A nanobody against a Demosthenesvirus tail assembly chaperone

The target is a tail assembly chaperone from Demosthenesvirus, or possibly one domain of it: MPAKDPSRDGLLAKYFVSRIDGKPMGWCFVLEESDPATPSALHAYATAVKDTHPELARDLFIASMKLRTKNVEQAKETSDNDNRV

The starting binder is a nanobody (VHH) of 120 residues: QVQLQESGGGLVQAGGSLRLSCAASGSTDRLLATDWDRQAPGKQRELVATIFSDGITIYADSVKGRFTISRDNAKNTVYLQMNSLKPEDTAVYYCNAYYLDPGGNVNSYWGQGTQVTVSS

Backbone model:
């Protein structure tokens, strides 16, 4: 298979991922806290599953709100530092 | 320290209604969500409903269409309106609230619980 090219490909292999129960896994995508898009992704997934998996939805909504607040605080700190003379 | 006080529990016949209240005091941290959970004797605690600070609500399948969670921000109080009660709704009902502290941690606080007993 051709090697992935970071200058062209959007999906890059960054992680080794396996299931704890050892079952075969299909395609997956890893979201990290450091990604500013993660809160929105968690919110959307929580919304999609709130009627079928209410406990998961609750945990993901809370995680989304926590991460969204952390991202705003970090952006404010960076902007303040950038404005120092 | 956050204090949560549940009220509104009691004995009711099947088909009846109750409204539970969870009054919060003692925190200036940002409220993220409030749960109602319940635990019947010999069973695991289960989620009943959640209301988020933005107004999103979540319900367990067993209570959808019968229970409504709501919040009065002026009173710092979350309500659980329970209609069409069944004997299987008999449990101790707990409120649990999640707050975001200034350090970015999510902390949860529990009330003491209020007994709901539904007789047939």
């Amino acid at each position: 298979m051709p090697a992935k090219d970071p200058s062209r490909d959007g999906l890059l292999a960054k992680y080794f991922v396996s299931r704890i129960d050892g079952k075969p896994m299909g395609w997956c995508f890893v979201l990290e806290e450091s990604d500013p898009a993660t809160p929105s992704a968690l919110h959307a997934y929580a919304t999609a599953v709130k009627d079928t998996h209410p406990e998961l939805a609750r945990d993901l909504f809370i995680a989304s709100m926590k991460l969204r607040t952390k991202n705003v605080e970090q952006a404010k700190e960076t902007s303040d530092n950038d404005n120092r003379v | 320290q956050v204090q949560l006080q549940e009220s509104g529990g009691g004995l009711v016949q099947a088909g009846g209604s109750l409204r539970l209240s969870c009054a919060a005091s003692g925190s200036t941290d940002r409220l993220l969500a409030t749960d109602w959970d319940r635990q019947a004797p010999g069973k695991q605690r289960e989620l009943v409903a959640t209301i988020f600070s933005d107004g999103i609500t979540i319900y367990a399948d067993s209570v959808k269409g019968r229970f409504t969670i709501s919040r009065d921000n002026a009173k710092n109080t979350v309500y659980l309106q329970m209609n069409s009660l069944k004997p299987e709704d008999t449990a101790v009902y707990y409120c649990n609230a999640y707050y975001l502290d200034p350090g970015g941690n999510v902390n949860s606080y529990w009330g003491q619980g209020t007994q709901v007993t539904v007789s047939s």

The site is a helical surface between target residues H43 and Q74, where nonpolar F61, I62 and M65 lie among charged residues such as R58, K66 and E73. Numbering is sequential along each chain, with no antibody scheme. Every structure and outcome here comes from prediction, and none is a laboratory result. The baseline is the best design so far, beginning with the starting binder.

Problem 1. Explain what F52H, in the binder's CDR2, does to predicted binding.

Solution. It impairs it. F52 rests against target R58, F61 and M65, whereas the histidine design has no reliable docking position. A polar ring probably suits this largely nonpolar patch poorly. The baseline stays.

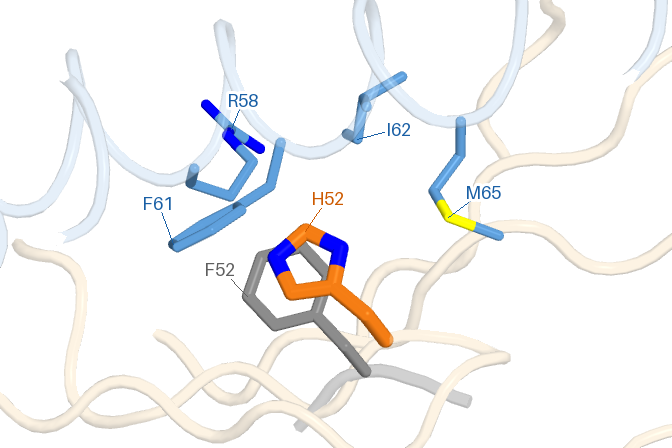
F52H near target R58, F61, I62 and M65, with the old side chain gray, the new one orange and target residues blue. Throughout, dashed lines are the polar contacts of just the one model drawn; the text goes by what most predictions agree on, which may be fewer bonds.

Problem 2. How should the CDR1 mutation L32Y rank against the baseline in predicted binding?

Solution. Below it. L32 lies against target M65, a natural pairing of nonpolar side chains. With tyrosine, the binder cannot be placed with confidence, perhaps because the rigid ring and hydroxyl fit less well. Leucine stays.

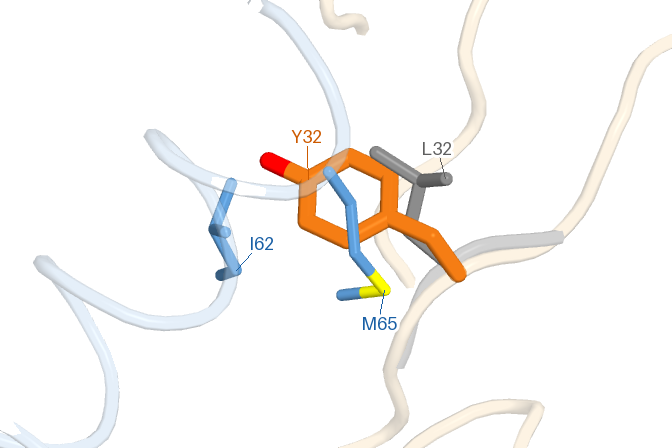
L32Y, laid onto the earlier pose, near target I62 and M65.

Problem 3. Characterise the effect of G104H, in CDR3, on predicted binding.

Solution. Favourable: it improves. G104 only grazes target K66, while histidine lies against target K70 and hydrogen-bonds to E73. Elsewhere, binder Y98 gains packing and a hydrogen bond with target R58, and binder L100 now meets target K66. The new side chain seems to extend the interface and help seat the loop. This design becomes the baseline.

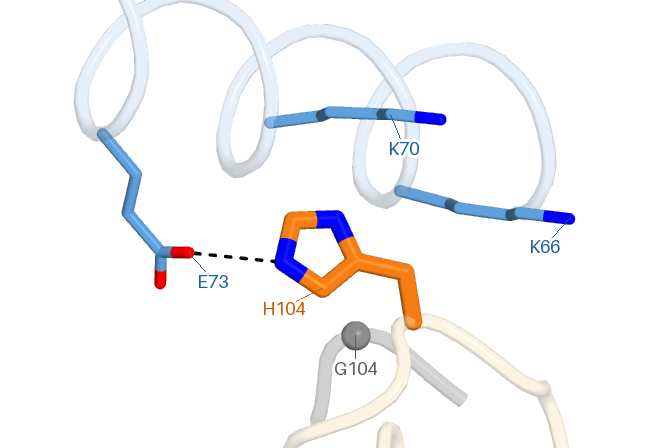
G104H near target K66, K70 and E73.

Problem 4. Does L100F, in CDR3, leave predicted binding unchanged?

Solution. No, it falls sharply. L100 nestles against target K66 and T69, but phenylalanine leaves no dependable model of the complex. Both side chains are hydrophobic, so size or shape is the likely difficulty. The mutation is dropped.

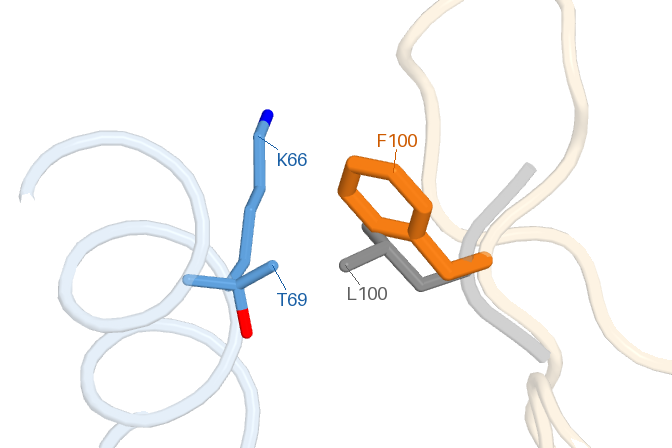
L100F, laid onto the earlier pose, near target K66 and T69.

Problem 5. Explain what I58M, in CDR2, does to the modelled binding.

Solution. It weakens it. Binder I58 touches target K50, P54, A57, R58 and F61, and methionine keeps all but A57. Binder I56 gains contact with target H43, but binder T57 loses its backbone hydrogen bond to target K50. Branched isoleucine may hold this stretch in place better than flexible methionine, and it is retained.

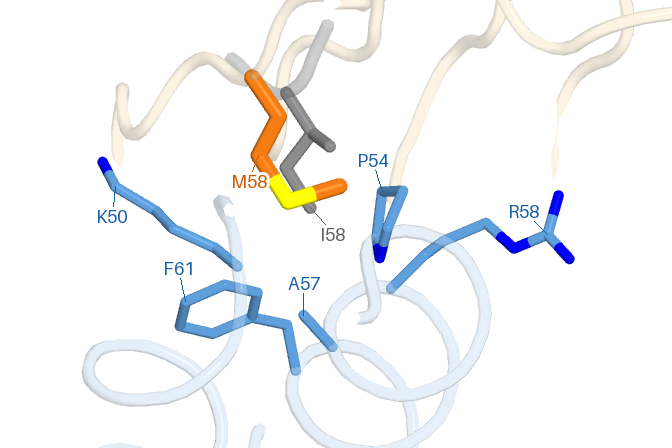
I58M among target K50, P54, A57, R58 and F61.

Problem 6. Where should the CDR3 mutation V106K rank against the baseline?

Solution. Far below it in predicted binding. V106 sits against target I62 and K66, and with lysine the binder's placement becomes uncertain. A positive charge is plausibly unwelcome between a hydrophobic residue and another lysine. Valine stays.

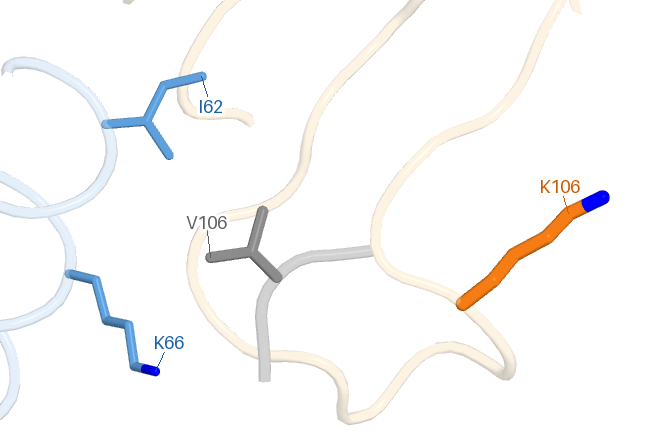
V106K, laid onto the earlier pose, near target I62 and K66.

Problem 7. Characterise the effect of F52Y, in CDR2, on predicted binding.

Solution. Unfavourable: it suffers greatly. Adding just a hydroxyl to the ring that meets target R58, F61 and M65 leaves no convincing bound arrangement. Taken with F52H, this suggests that the patch dislikes polar groups, and it may also lack room. The baseline is unchanged.

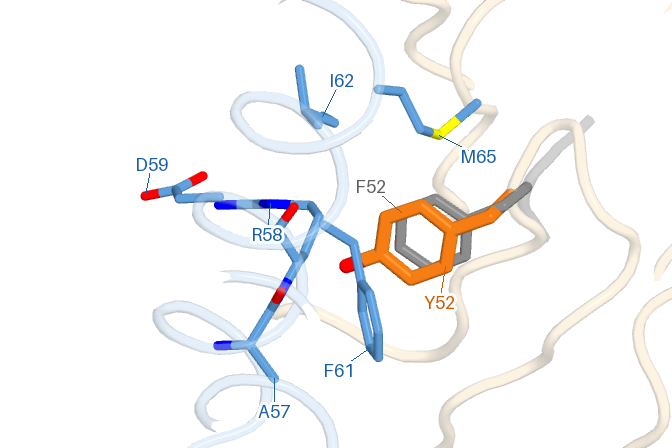
F52Y, laid onto the earlier pose, near target R58, F61, I62 and M65.

Problem 8. Does L100R, in CDR3, leave predicted binding unchanged?

Solution. No, it drops a long way. Leucine's fit against target K66 and T69 gives way to an uncertain complex. Arginine may be repelled by K66, though the result with neutral phenylalanine suggests that bulk matters too. Leucine stays.

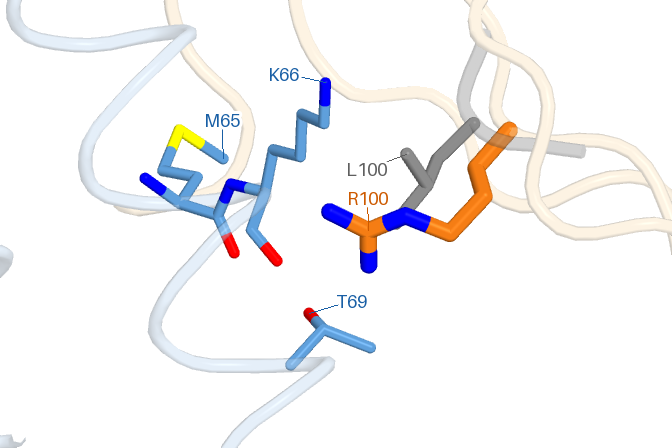
L100R, laid onto the earlier pose, near target M65, K66 and T69.

Problem 9. Explain what T57D and Y59L, both in CDR2, together do to predicted binding.

Solution. They impair it. Aspartate keeps the hydrogen bond from binder position 57 to target K50, which uses the backbone. Y59 only brushes target P54, and leucine makes no lasting contact. These small differences do not explain the decline, and neither mutation can be singled out. Both are dropped.

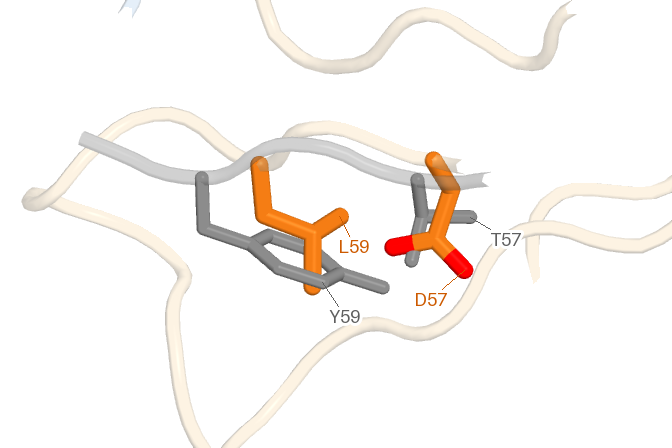
T57D and Y59L, with no target residue close enough to be drawn.

Problem 10. How should L32S, in CDR1, rank against the baseline in predicted binding?

Solution. Well beneath it. With serine replacing the leucine that meets target M65, no trustworthy docking emerges. Serine is probably too small and polar to cover methionine. Since tyrosine also loses, a medium-sized nonpolar side chain seems best, and L32 stays.

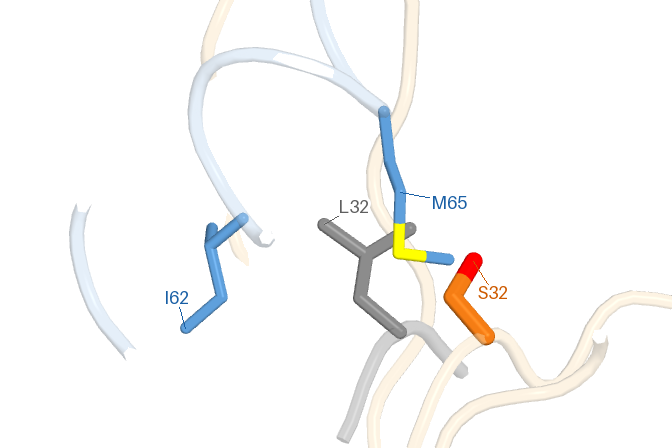
L32S near target I62 and M65.

Problem 11. Characterise the joint effect of T57V in CDR2 and L100R in CDR3.

Solution. Unfavourable: predicted binding suffers badly. In the baseline, the backbone of T57 bonds to target K50 and L100 meets target K66 and T69, but this design has no reliable placement. L100R alone already causes a large decline, so the effect of T57V remains unknown. Neither is kept.

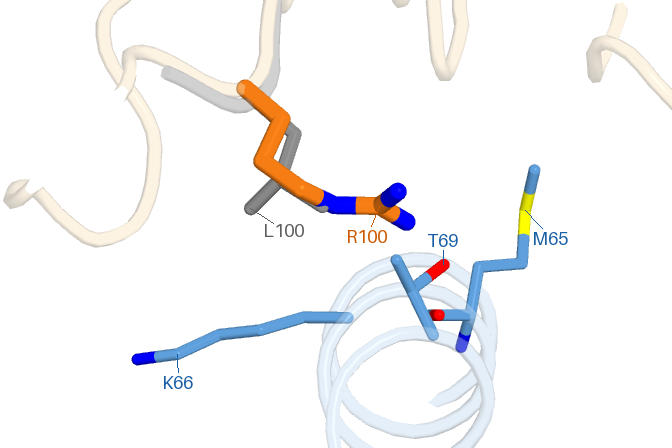
The L100R mutation of this pair, laid onto the earlier pose, near target M65, K66 and T69.

Problem 12. Do I58R and Y59P, in CDR2, leave predicted binding unchanged?

Solution. No, it falls steeply. I58 has a broad footing from target K50 to F61 and Y59 skims target P54, whereas the new complex is poorly defined. Arginine brings positive charge near target K50 and R58, and proline may distort the backbone. Either could be responsible, and both are dropped.

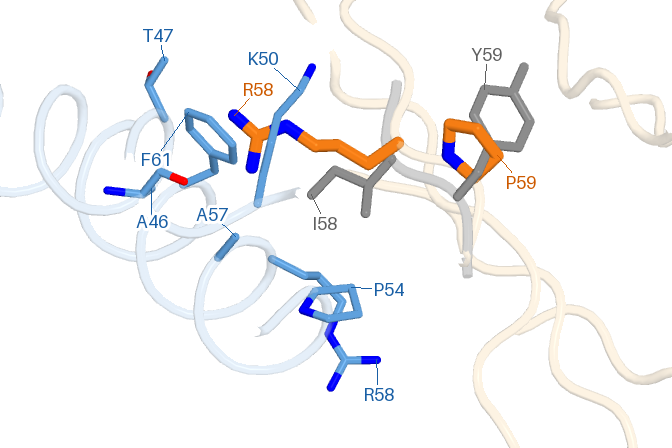
I58R and Y59P, laid onto the earlier pose, near target K50, P54, A57, R58 and F61.

Problem 13. Explain what the binder mutation T50K, in CDR2, does to predicted binding.

Solution. It impairs it severely. Binder T50 lies against target R58, and with lysine there is no assured way of docking. A long, positive side chain would probably crowd and repel that arginine, which forms a salt bridge with binder D35. Threonine stays.

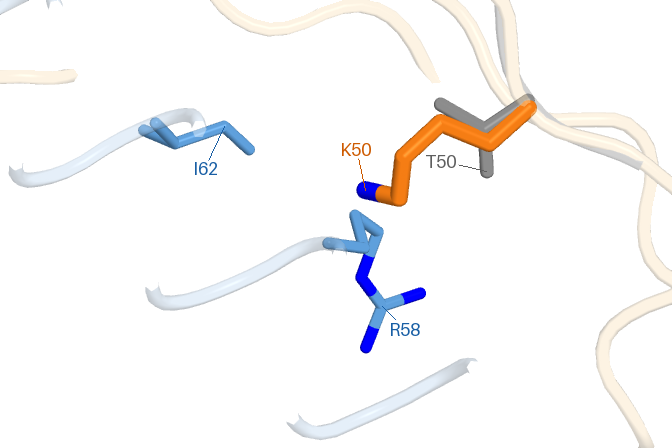
T50K, laid onto the earlier pose, near target R58 and I62.

Problem 14. Where should A33L, in CDR1, rank against the baseline in predicted binding?

Solution. Much lower. The methyl group of A33 touches target I62, but the leucine design cannot be positioned reliably. Leucine suits I62 chemically, so lack of space is the likelier cause. Alanine stays.

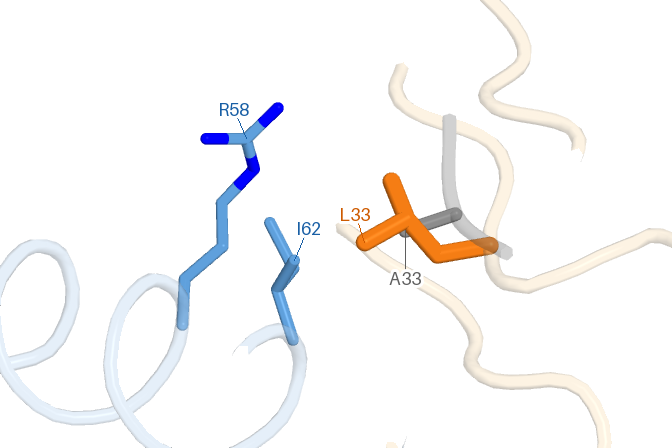
A33L near target R58 and I62.

Problem 15. Characterise the joint effect of S53R in CDR2 and H104Y in CDR3.

Solution. Favourable: predicted binding improves. S53 hardly reaches target M65, while the longer arginine hydrogen-bonds to target T69. Binder R30 trades its own bond to T69 for a salt bridge with target E73. Tyrosine keeps histidine's contact with target K70 and hydrogen bond to E73, and also lies against E73. The gain could come from either mutation or both, and both enter the baseline.

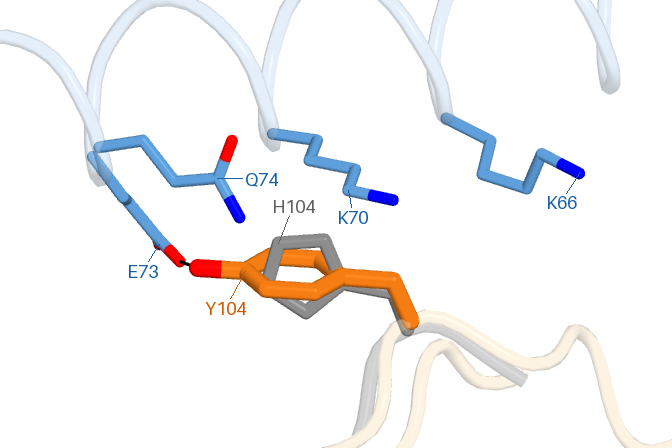
The H104Y mutation of this pair, near target K66, K70, E73 and Q74.

Problem 16. Does Y104R, in CDR3, leave predicted binding unchanged?

Solution. No, it goes down a great deal. Y104 engages target K70 and E73, but arginine holds no steady contact, despite the opposite charge of E73. Binder R53 also loses its hydrogen bond to target T69. A ring that can both pack and hydrogen-bond, like histidine or tyrosine, seems to suit this spot better than a positive chain beside K70. Tyrosine stays.

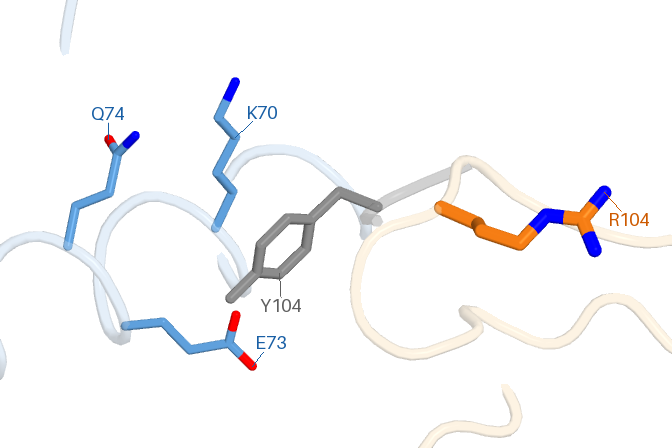
Y104R near target K70, E73 and Q74.

Problem 17. Explain what L100V and V106W, both in CDR3, do to predicted binding.

Solution. They weaken it greatly. Valine at 100 keeps target T69 but loses K66. Tryptophan at 106 adds target A63 to the existing I62 and K66 contacts. Meanwhile, binder A33 parts from target I62, and binder I58 from target K50. The large ring may shift the binder, or the shorter valine may leave a gap, and this design cannot separate the two. Neither is kept.

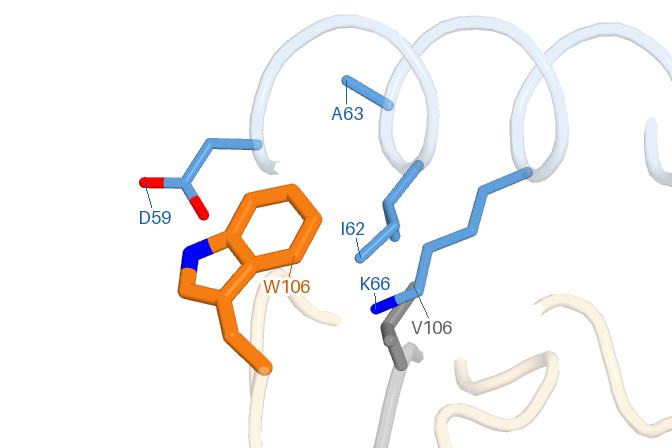
The V106W mutation of this pair, with the old binder laid onto the new pose, near target D59, I62, A63 and K66.

Problem 18. How should F52L, in CDR2, rank against the baseline in predicted binding?

Solution. Above it. Leucine keeps phenylalanine's contacts with target F61 and M65 and gives up the one with R58, so the contacts alone do not explain the gain. Alongside the histidine and tyrosine results, it suggests that this position needs a nonpolar side chain and has no need of a ring. The mutation is kept.

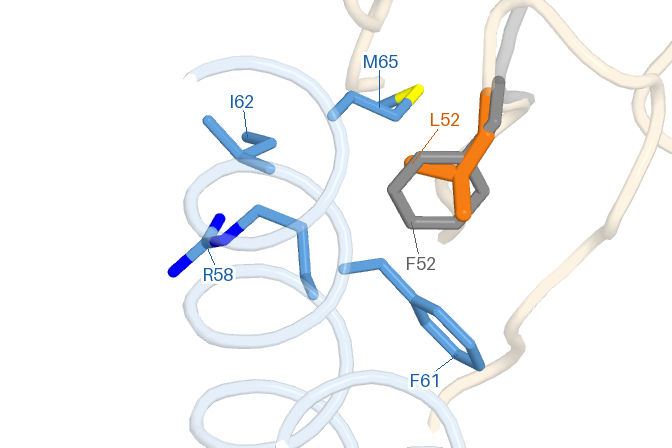
F52L near target R58, F61, I62 and M65.

That design is the best overall, differing from the start by F52L, S53R and G104Y. Its predicted binding is far better than the starting binder's, and its modelled interface carries moderate confidence. Its sequence is: QVQLQESGGGLVQAGGSLRLSCAASGSTDRLLATDWDRQAPGKQRELVATILRDGITIYADSVKGRFTISRDNAKNTVYLQMNSLKPEDTAVYYCNAYYLDPGYNVNSYWGQGTQVTVSS

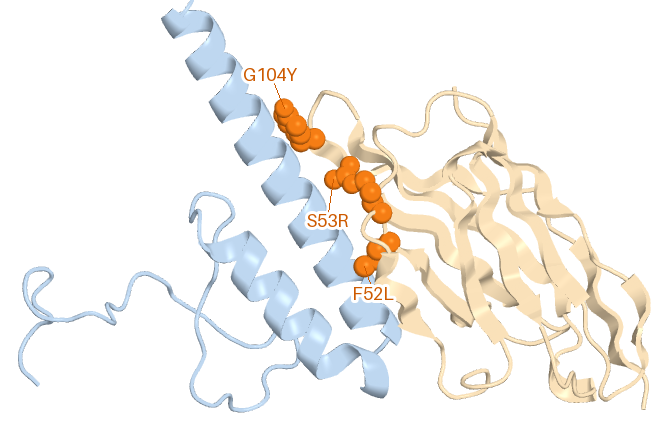
The final complex, with the target pale blue, the binder pale orange and the side chains that differ from the start as orange spheres.

On this target, the predictions favour a closely fitted nonpolar centre. Binder L32 and L52 cover target M65, L52 and I58 meet target F61, and A33 and V106 flank target I62. Binder L100 lies against target K66 and T69. Among the residues tried, the preference is for leucine at 32, 52 and 100, isoleucine at 58, and small side chains at 33 and 106.

Around that centre, the predictions favour polar partners. A hydrogen-bonding ring at binder position 104 engages target K70 and E73. Binder R53 reaches target T69, although its benefit is never isolated. Binder R30 pairs with target E73, D35 and Y98 with target R58, and framework K64 with target D51, but these binder residues are never varied.

The predictions argue against polar rings at binder position 52, extra bulk at 33 or 100, and tyrosine or serine at 32. They also disfavour positive side chains at binder positions 50, 100, 104 and 106, each of which faces an arginine or lysine of the target.